Designing a minibinder against a Helicobacter CinA domain

Our target is a CinA C-terminal domain-containing protein from Helicobacter, possibly just one domain of it: MKSNCTKSSIVICADLAQSALVLLQNKGLKVGIAESCTGGLLVYHFTALDGASAVLDGAMITYANAIKSSWIGVSEENLRLYGAVSEPVVRQMCAGILSQSKADVALATSGIAGPSGGSVEKPVGSVFIGVQCKGEQAEIKYCHFGGDRHLVQSQSCAKALEMLISKLNS

We start from this 85-residue minibinder: GLEELKAASEKLTLAEQREAAKKLPLDDRFEFFEFAAVRLSEEYLAFPDPNSPEARRFFDEYQDFNDQMIRDLLAEIRRQRRRRQ

Structure prediction before any mutation:
């Protein structure tokens, strides 16, 4: 195997998470995280860092639709109409984590990491990523990542962290 | 063919790769899409600073390519269904 993508993604996500942690800490802000397809990997990049407790109270891994609804308040109607991998659902995941925690900014991921679960219209690698500051509209990005399950998850984390950093610097 | 396009792809723009892929049979087009998507994901993750203007521009191009390839695949699937009917 000639690819070092797994090692590169670990290093890049760690660097991004460190940058996000410093920005959050300097601004006195807390992040809340709602994950689906990333399975806890996004929050792991924070908790792997010394000092994470200053900026992170918790995260929710709302993997099943019923759990998105019951834990974080995603409407059953949006899940039925648009599916879990959709802008309306990720927007509600952001709003829900802000409501359920005292976070000042939310990150949310929902997508299809594969190898199964894709369709022609939403193939494996289709991921919605959201960032939302309390009191503002969510910024949602619809991404199409390549690679196997782990590569899709890692790219999702890297993009989510980049979006957070960009939001904090704006 | 597929193997020739894979071998040449690093020397082609993404637009050229997309156009060349349209000449492939549908199954080979799916395979080229996955091949290109893996290569592009590796290239994206190799940027030393993902927040740099260069990395952000590359990300947008990479996403545009994937979106366009998906749309092309959908259009061809619909065309083949009409021919079968």

The site takes in two helical stretches of the target, D15 to S19 and L151 to E162, the strand C143 to F145, and loops bearing K7, I12, C13, V120 to P123, G146 and G147. The starting binder has no dependable pose on the target.

Every structure and outcome here comes from a computer's prediction, not from the bench. Each round edits the best design so far, the parent, and is compared with it.

Is predicted binding diminished in the Y62L/D67L variant? Yes, diminished. These edits put leucines in place of an aromatic ring and an acid on the binder's fourth helix. Neither design settles into a pose, so contacts cannot tell us why. We keep the parent.

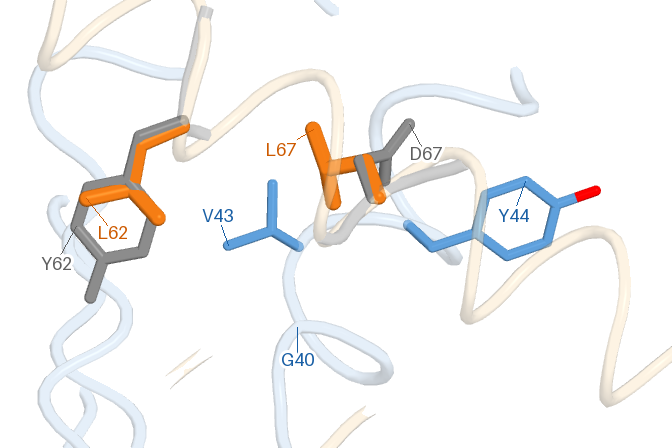
Y62L/D67L near target G40, V43 and Y44, with the old binder overlaid on the new pose, old side chains gray, new ones orange and target residues blue. Only one of the repeated predictions is pictured each time, with dashes for its possible hydrogen bonds; some don't hold up in repeat predictions, and the text doesn't count them.

Is Y44E/N51S/N66E/D67L expected to strengthen the binder's hold? No, binding gets weaker. Acids arrive on the third and fourth helices, a loop residue shrinks, and D67 again loses its charge. There is still no reliable pose to explain the loss, and the edits are dropped.

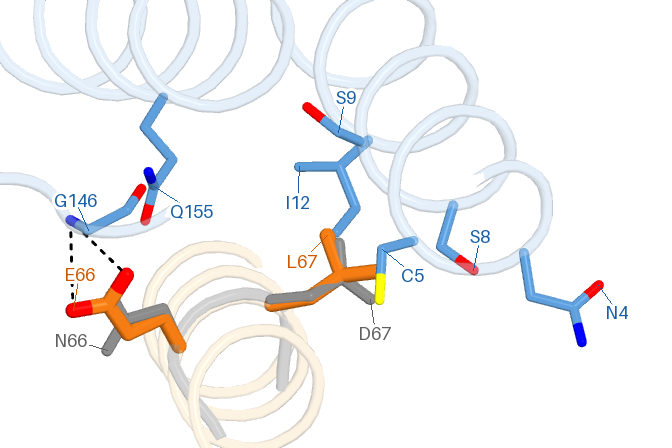
N66E and D67L, with the old binder overlaid on the new pose, near target S9, I12, G146 and Q155.

Does R57A make this a weaker binder in the model? No, a stronger one. A pose now emerges, yet A57, on the fourth helix, makes no lasting contact with the target. The benefit may be indirect, perhaps from alanine's taste for helices. R57A is carried forward.

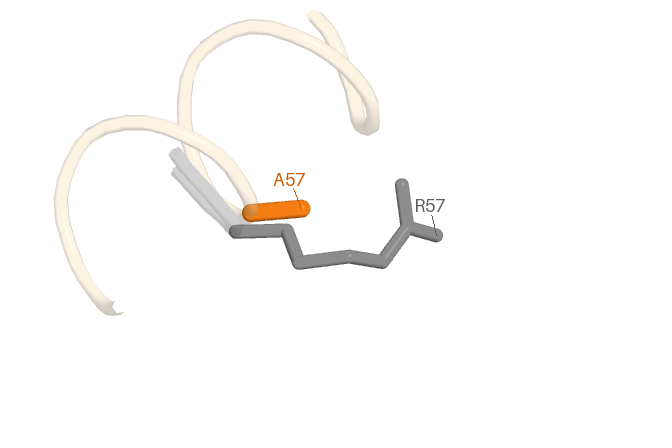
R57A, with no target residue near enough to draw.

Would V38A/A57R be a predicted gain or a loss? A gain. The restored R57 has no stable target contact, while A38, on the third helix, grazes target G146 and G147 as valine did. A smaller side chain may sit more easily against this glycine loop, though the contacts show no difference. The new parent differs from the start only by V38A, so alanine at 57 is not essential.

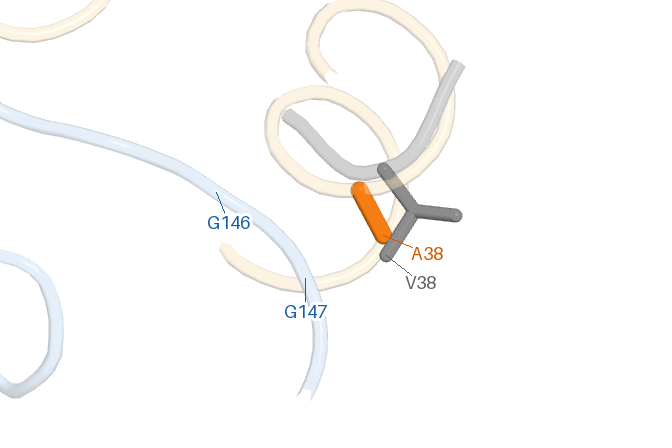
V38A beside target G146 and G147.

Is computed binding diminished in the Y44W variant? No, it is greatly enhanced. On the third helix, tyrosine only brushes target Q155, whereas tryptophan packs against Q155 and K159. Its larger ring system probably covers more of the carbon-rich parts of those long side chains. We keep W44.

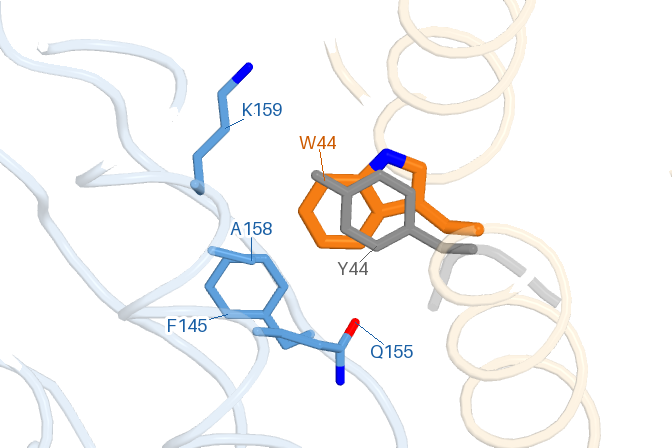
Y44W among target F145, Q155, A158 and K159.

Does F30I/E42D/N66D/I70V strengthen the modelled hold? No, binding gets much weaker, and the pose dissolves. In the parent, F30 grazes target P123, E42 rests on C5, N66 hydrogen-bonds to the backbone of H144, and I70 lies against P123 and H144. Shorter side chains may fall out of reach, and aspartate cannot donate a hydrogen bond as asparagine can. We cannot single out one edit, and all are discarded.

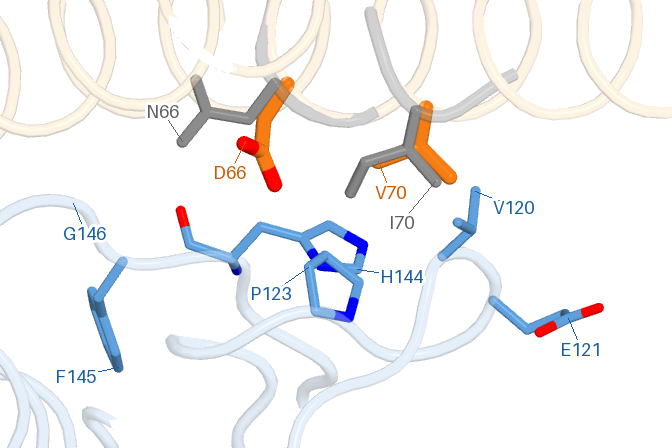
I70V and N66D, overlaid on the parent's pose, near target P123, H144 and F145.

Does L45H/I70F make a weaker binder, as predicted? Yes, far weaker, with no trustworthy pose. The parent's L45, on the third helix, nestles against target S9, I12 and Q155, and I70 against P123 and H144. Rigid rings may fit poorly where these aliphatic side chains sit, but either edit could be responsible. The parent stays.

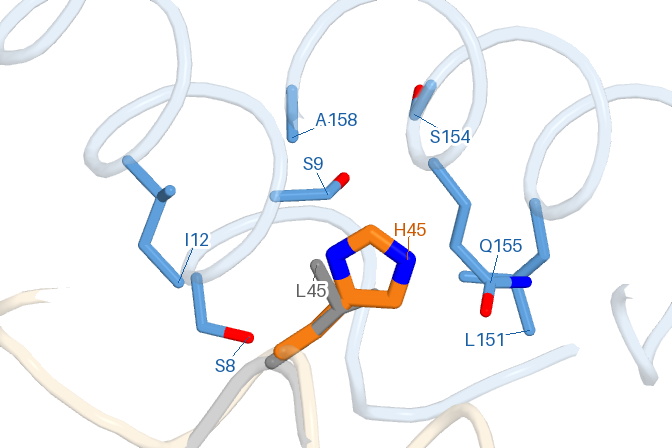
L45H, overlaid on the parent's pose, among target S9, I12, L151 and Q155.

Would L45K alone be a gain or a loss in the prediction? A large loss, and again the pose goes. Leucine's packing against target S9, I12 and Q155 seems to matter in this parent, and lysine would bring a charge into that partly greasy spot. L45 is retained.

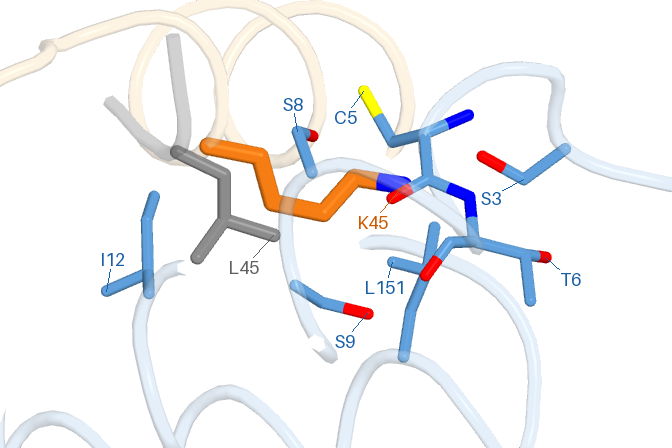
L45K, overlaid on the parent's pose, near target S9, I12 and L151.

Is predicted binding diminished in the Y62F/L73M variant? No, it is enhanced. Y62 hydrogen-bonds to target Q155 and the backbone of G146, whereas F62, lacking the hydroxyl, packs on F145. The binder's S41 takes over those hydrogen bonds, and L45 gains target L151. M73, also on the fourth helix, skims V120 as leucine did. The exchange of partners is a plausible cause, though neither edit is tested alone. Both go forward.

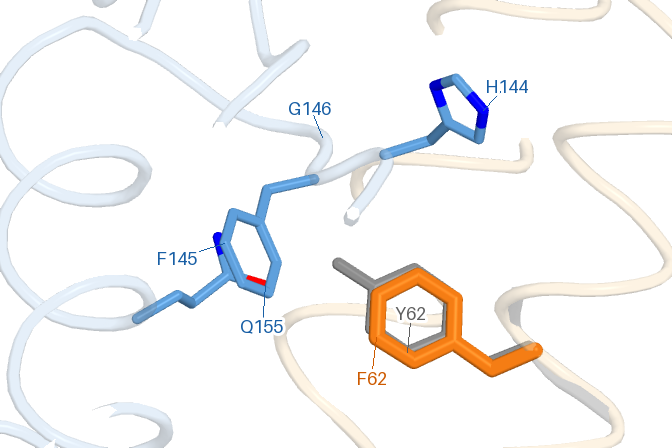
Y62F beside target H144, F145, G146 and Q155.

Does F47L strengthen the computed hold on the target? No, binding stays roughly where it was. Neither side chain at this binder loop position keeps in touch with the target. Elsewhere, N51 loses a hydrogen bond to target S166, apparently at little cost. The parent keeps F47.

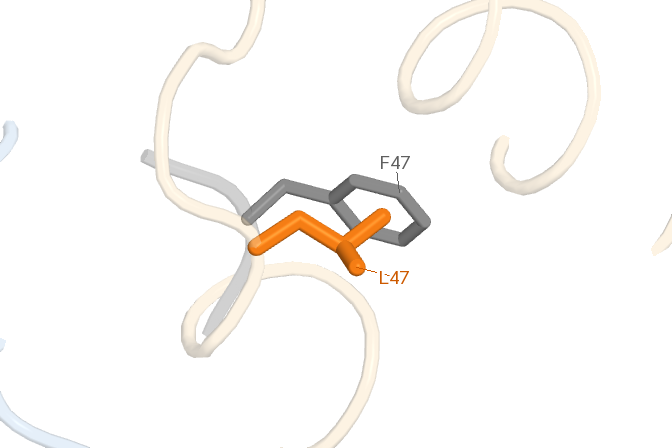
F47L, with no target residue close enough to show.

Is L45A expected to make this a weaker binder? Yes, much weaker, and no firm pose remains. L45 now packs on target L151 and Q155, and a methyl group probably cannot fill that space in this arrangement. We stay with leucine.

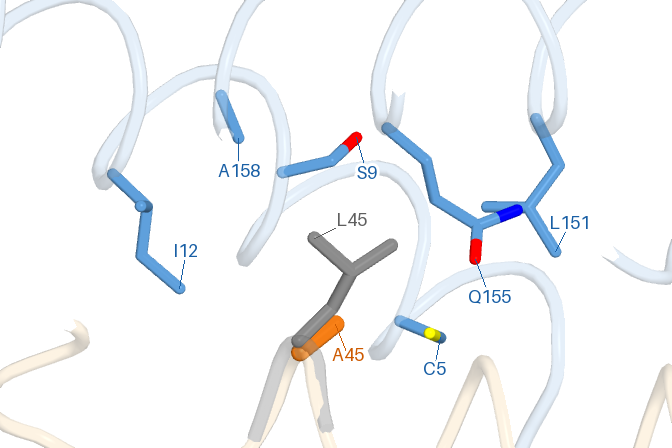
L45A, overlaid on the parent's pose, near target I12, L151 and Q155.

Would A37V be a modelled gain or a loss? A loss. On the third helix, alanine just reaches target G146, while valine packs on F145. The binder's W44 also gains F145, and D67 hydrogen-bonds to H144. However, L45 leaves target L151, F62 leaves F145 and Q63 leaves H144. The added bulk seems to displace better contacts than it makes, so A37 remains.

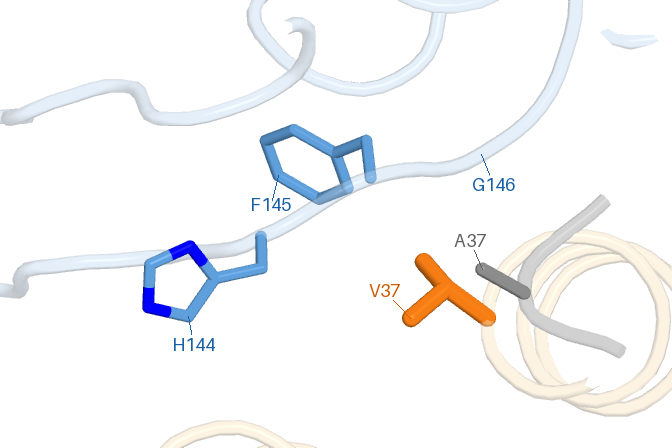
A37V next to target H144, F145 and G146.

Is binding predicted to be diminished in the E42M/P50E variant? Yes, diminished. M42 makes only glancing contact with target L151, as glutamate did. In the binder's loop, P50 rests on target L16, but E50 lies against I12, and neighbouring N51 loses its hydrogen bonds to E162 and S166. An acid may be ill suited to this hydrophobic patch, although the pair is not separated. Neither edit is kept.

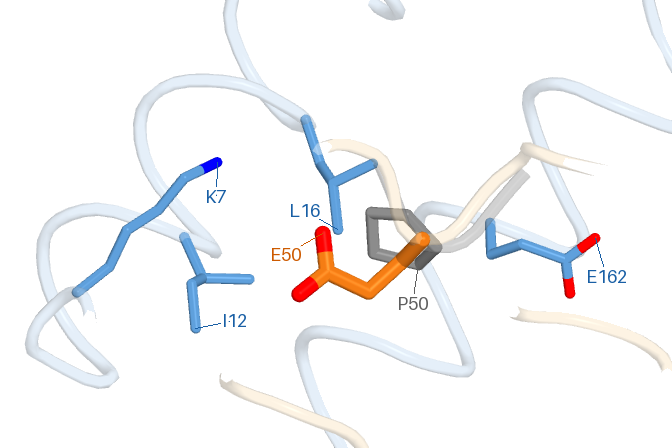
P50E among target K7, I12, L16 and E162.

Does L45A/D49E/P50L/F62L strengthen the predicted hold? Yes, it strengthens binding, and the pose shifts. L50 extends proline's contact with target L16 to I12 and C13. Unlike proline it has a backbone NH to offer, and its backbone hydrogen-bonds to D15, as N51's now does. E49 edges up to D15, which D49 did not reach. A45 gives up L151 and Q155 for a backbone hydrogen bond to K7, and L62 leaves F145, only brushing Q155.

Meanwhile the binder's W44 trades target K159 for C13 and S154, F33 leaves P123, and N51 loses its bond to the E162 backbone. L45A, so costly alone, is thus tolerated here, perhaps because the shifted loop supplies the grip that L45 once gave. The credit belongs to the set, which becomes the parent.

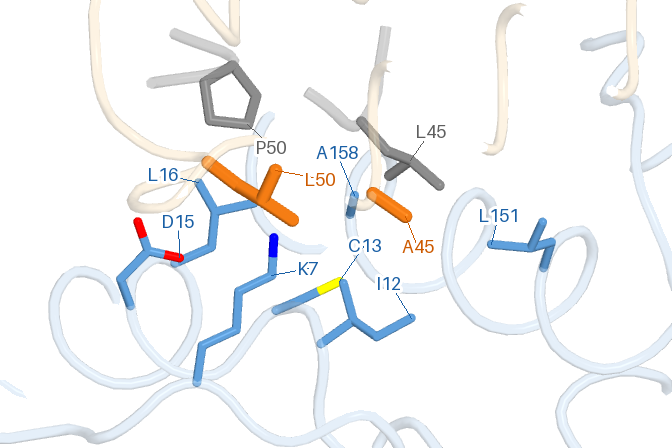
L45A and P50L near target K7, I12, C13, D15 and L16.

Does A38V/I70R make a weaker binder in the model? Yes, far weaker, and the pose is lost. Valine restores bulk beside target G146 and G147, while arginine puts a long, charged side chain where I70 packs on H144. Either could do the harm, and we keep neither.

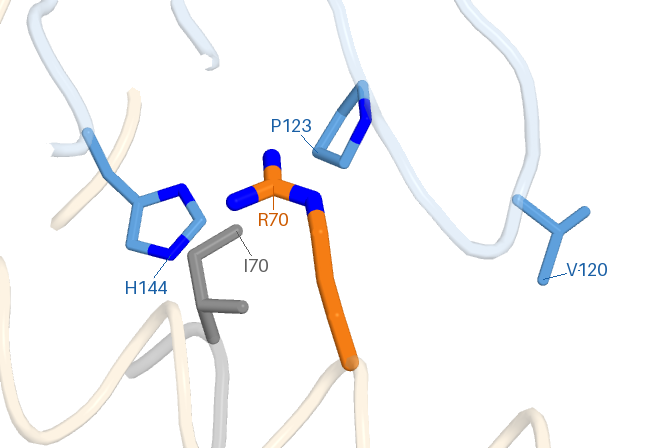
I70R, overlaid on the parent's pose, near target V120, P123 and H144.

Would A46M/N51Y/Q63F/L74M be a computed gain or a loss? A large loss. Y51 keeps its backbone bond to target D15 and spreads over D15, L16, S19 and I165, but forfeits asparagine's hydrogen bond to S19. F63 stays on K159 while swapping F145 for C143. M46 loses alanine's light touch on K7, and M74 brushes V120 but no longer E121. The lost contacts may matter, though they do not clearly explain so large a drop. The parent stands.

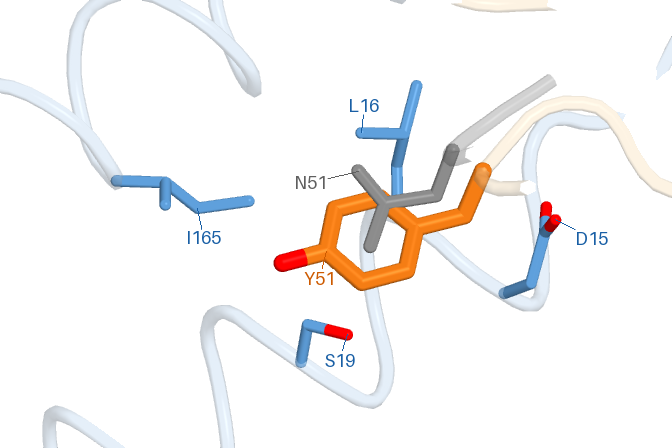
N51Y against target D15, L16, S19 and I165.

Is predicted binding diminished in the S41Q variant? Yes, severely, leaving no dependable pose. From the third helix, S41 hydrogen-bonds to target Q155 and the G146 backbone. Glutamine can make such bonds too, but is probably too long for the gap. Serine stays.

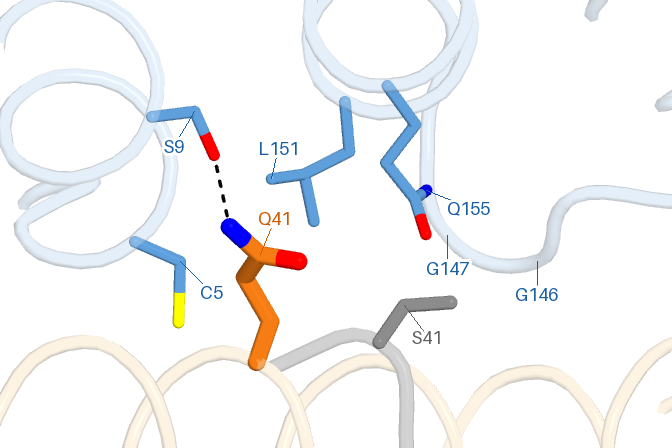
S41Q, overlaid on the parent's pose, near target G146, G147, L151 and Q155.

The best design is therefore the one produced by L45A/D49E/P50L/F62L. It has a confidently modelled interface and is predicted to bind far better than the start, from which it differs by V38A/Y44W/L45A/D49E/P50L/Y62L/L73M.

Its sequence is: GLEELKAASEKLTLAEQREAAKKLPLDDRFEFFEFAAARLSEEWAAFPELNSPEARRFFDELQDFNDQMIRDMLAEIRRQRRRRQ

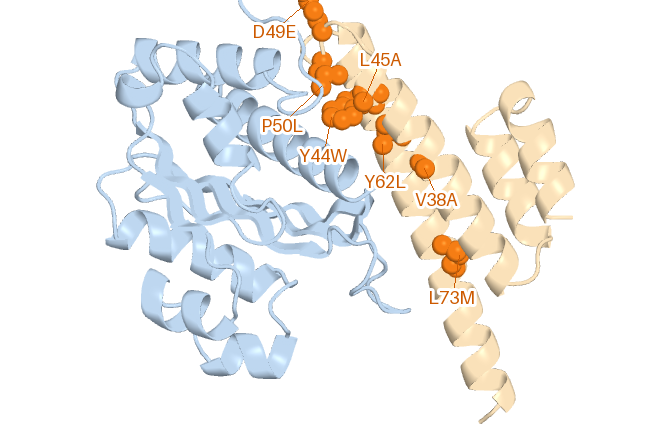
The final complex, with the target pale blue, the binder pale orange and side chains that differ from the start as orange spheres.

So what does this target want? At the centre, the predictions favor a large aromatic at binder position 44, where tryptophan covers target C13, S154, Q155 and A158, and a small hydrogen-bonding serine at 41 for G146 and Q155. Beside them, F59, never edited, lies across target F145, Q155, A158, K159 and E162.

In the binder's loop, the favored design has a hydrophobic L50 against target I12, C13 and L16, and a polar N51 bonding to S19. Backbone hydrogen bonds fasten this region, from binder residues 45 and 47 to target K7, and from 50 and 51 to D15. Along the fourth helix, Q63 rests on target F145 and K159, N66 bonds to the H144 backbone, and the aliphatic I70 packs on H144. Farther along, I77 meets V120 and R81 forms a salt bridge with E121. The binder's D60 sits near the like-charged target E162, a possible weakness left untested.

The predictions argue against extra bulk at binder positions 37 and 41, and probably 38, all facing the target's glycine loop. They also discourage replacing I70 or putting an acid at 50, though those edits are seen only in combinations. Finally, they disfavor lysine or alanine in place of L45 while it packs on the target, and accept alanine there only with the accompanying edits and a shifted pose.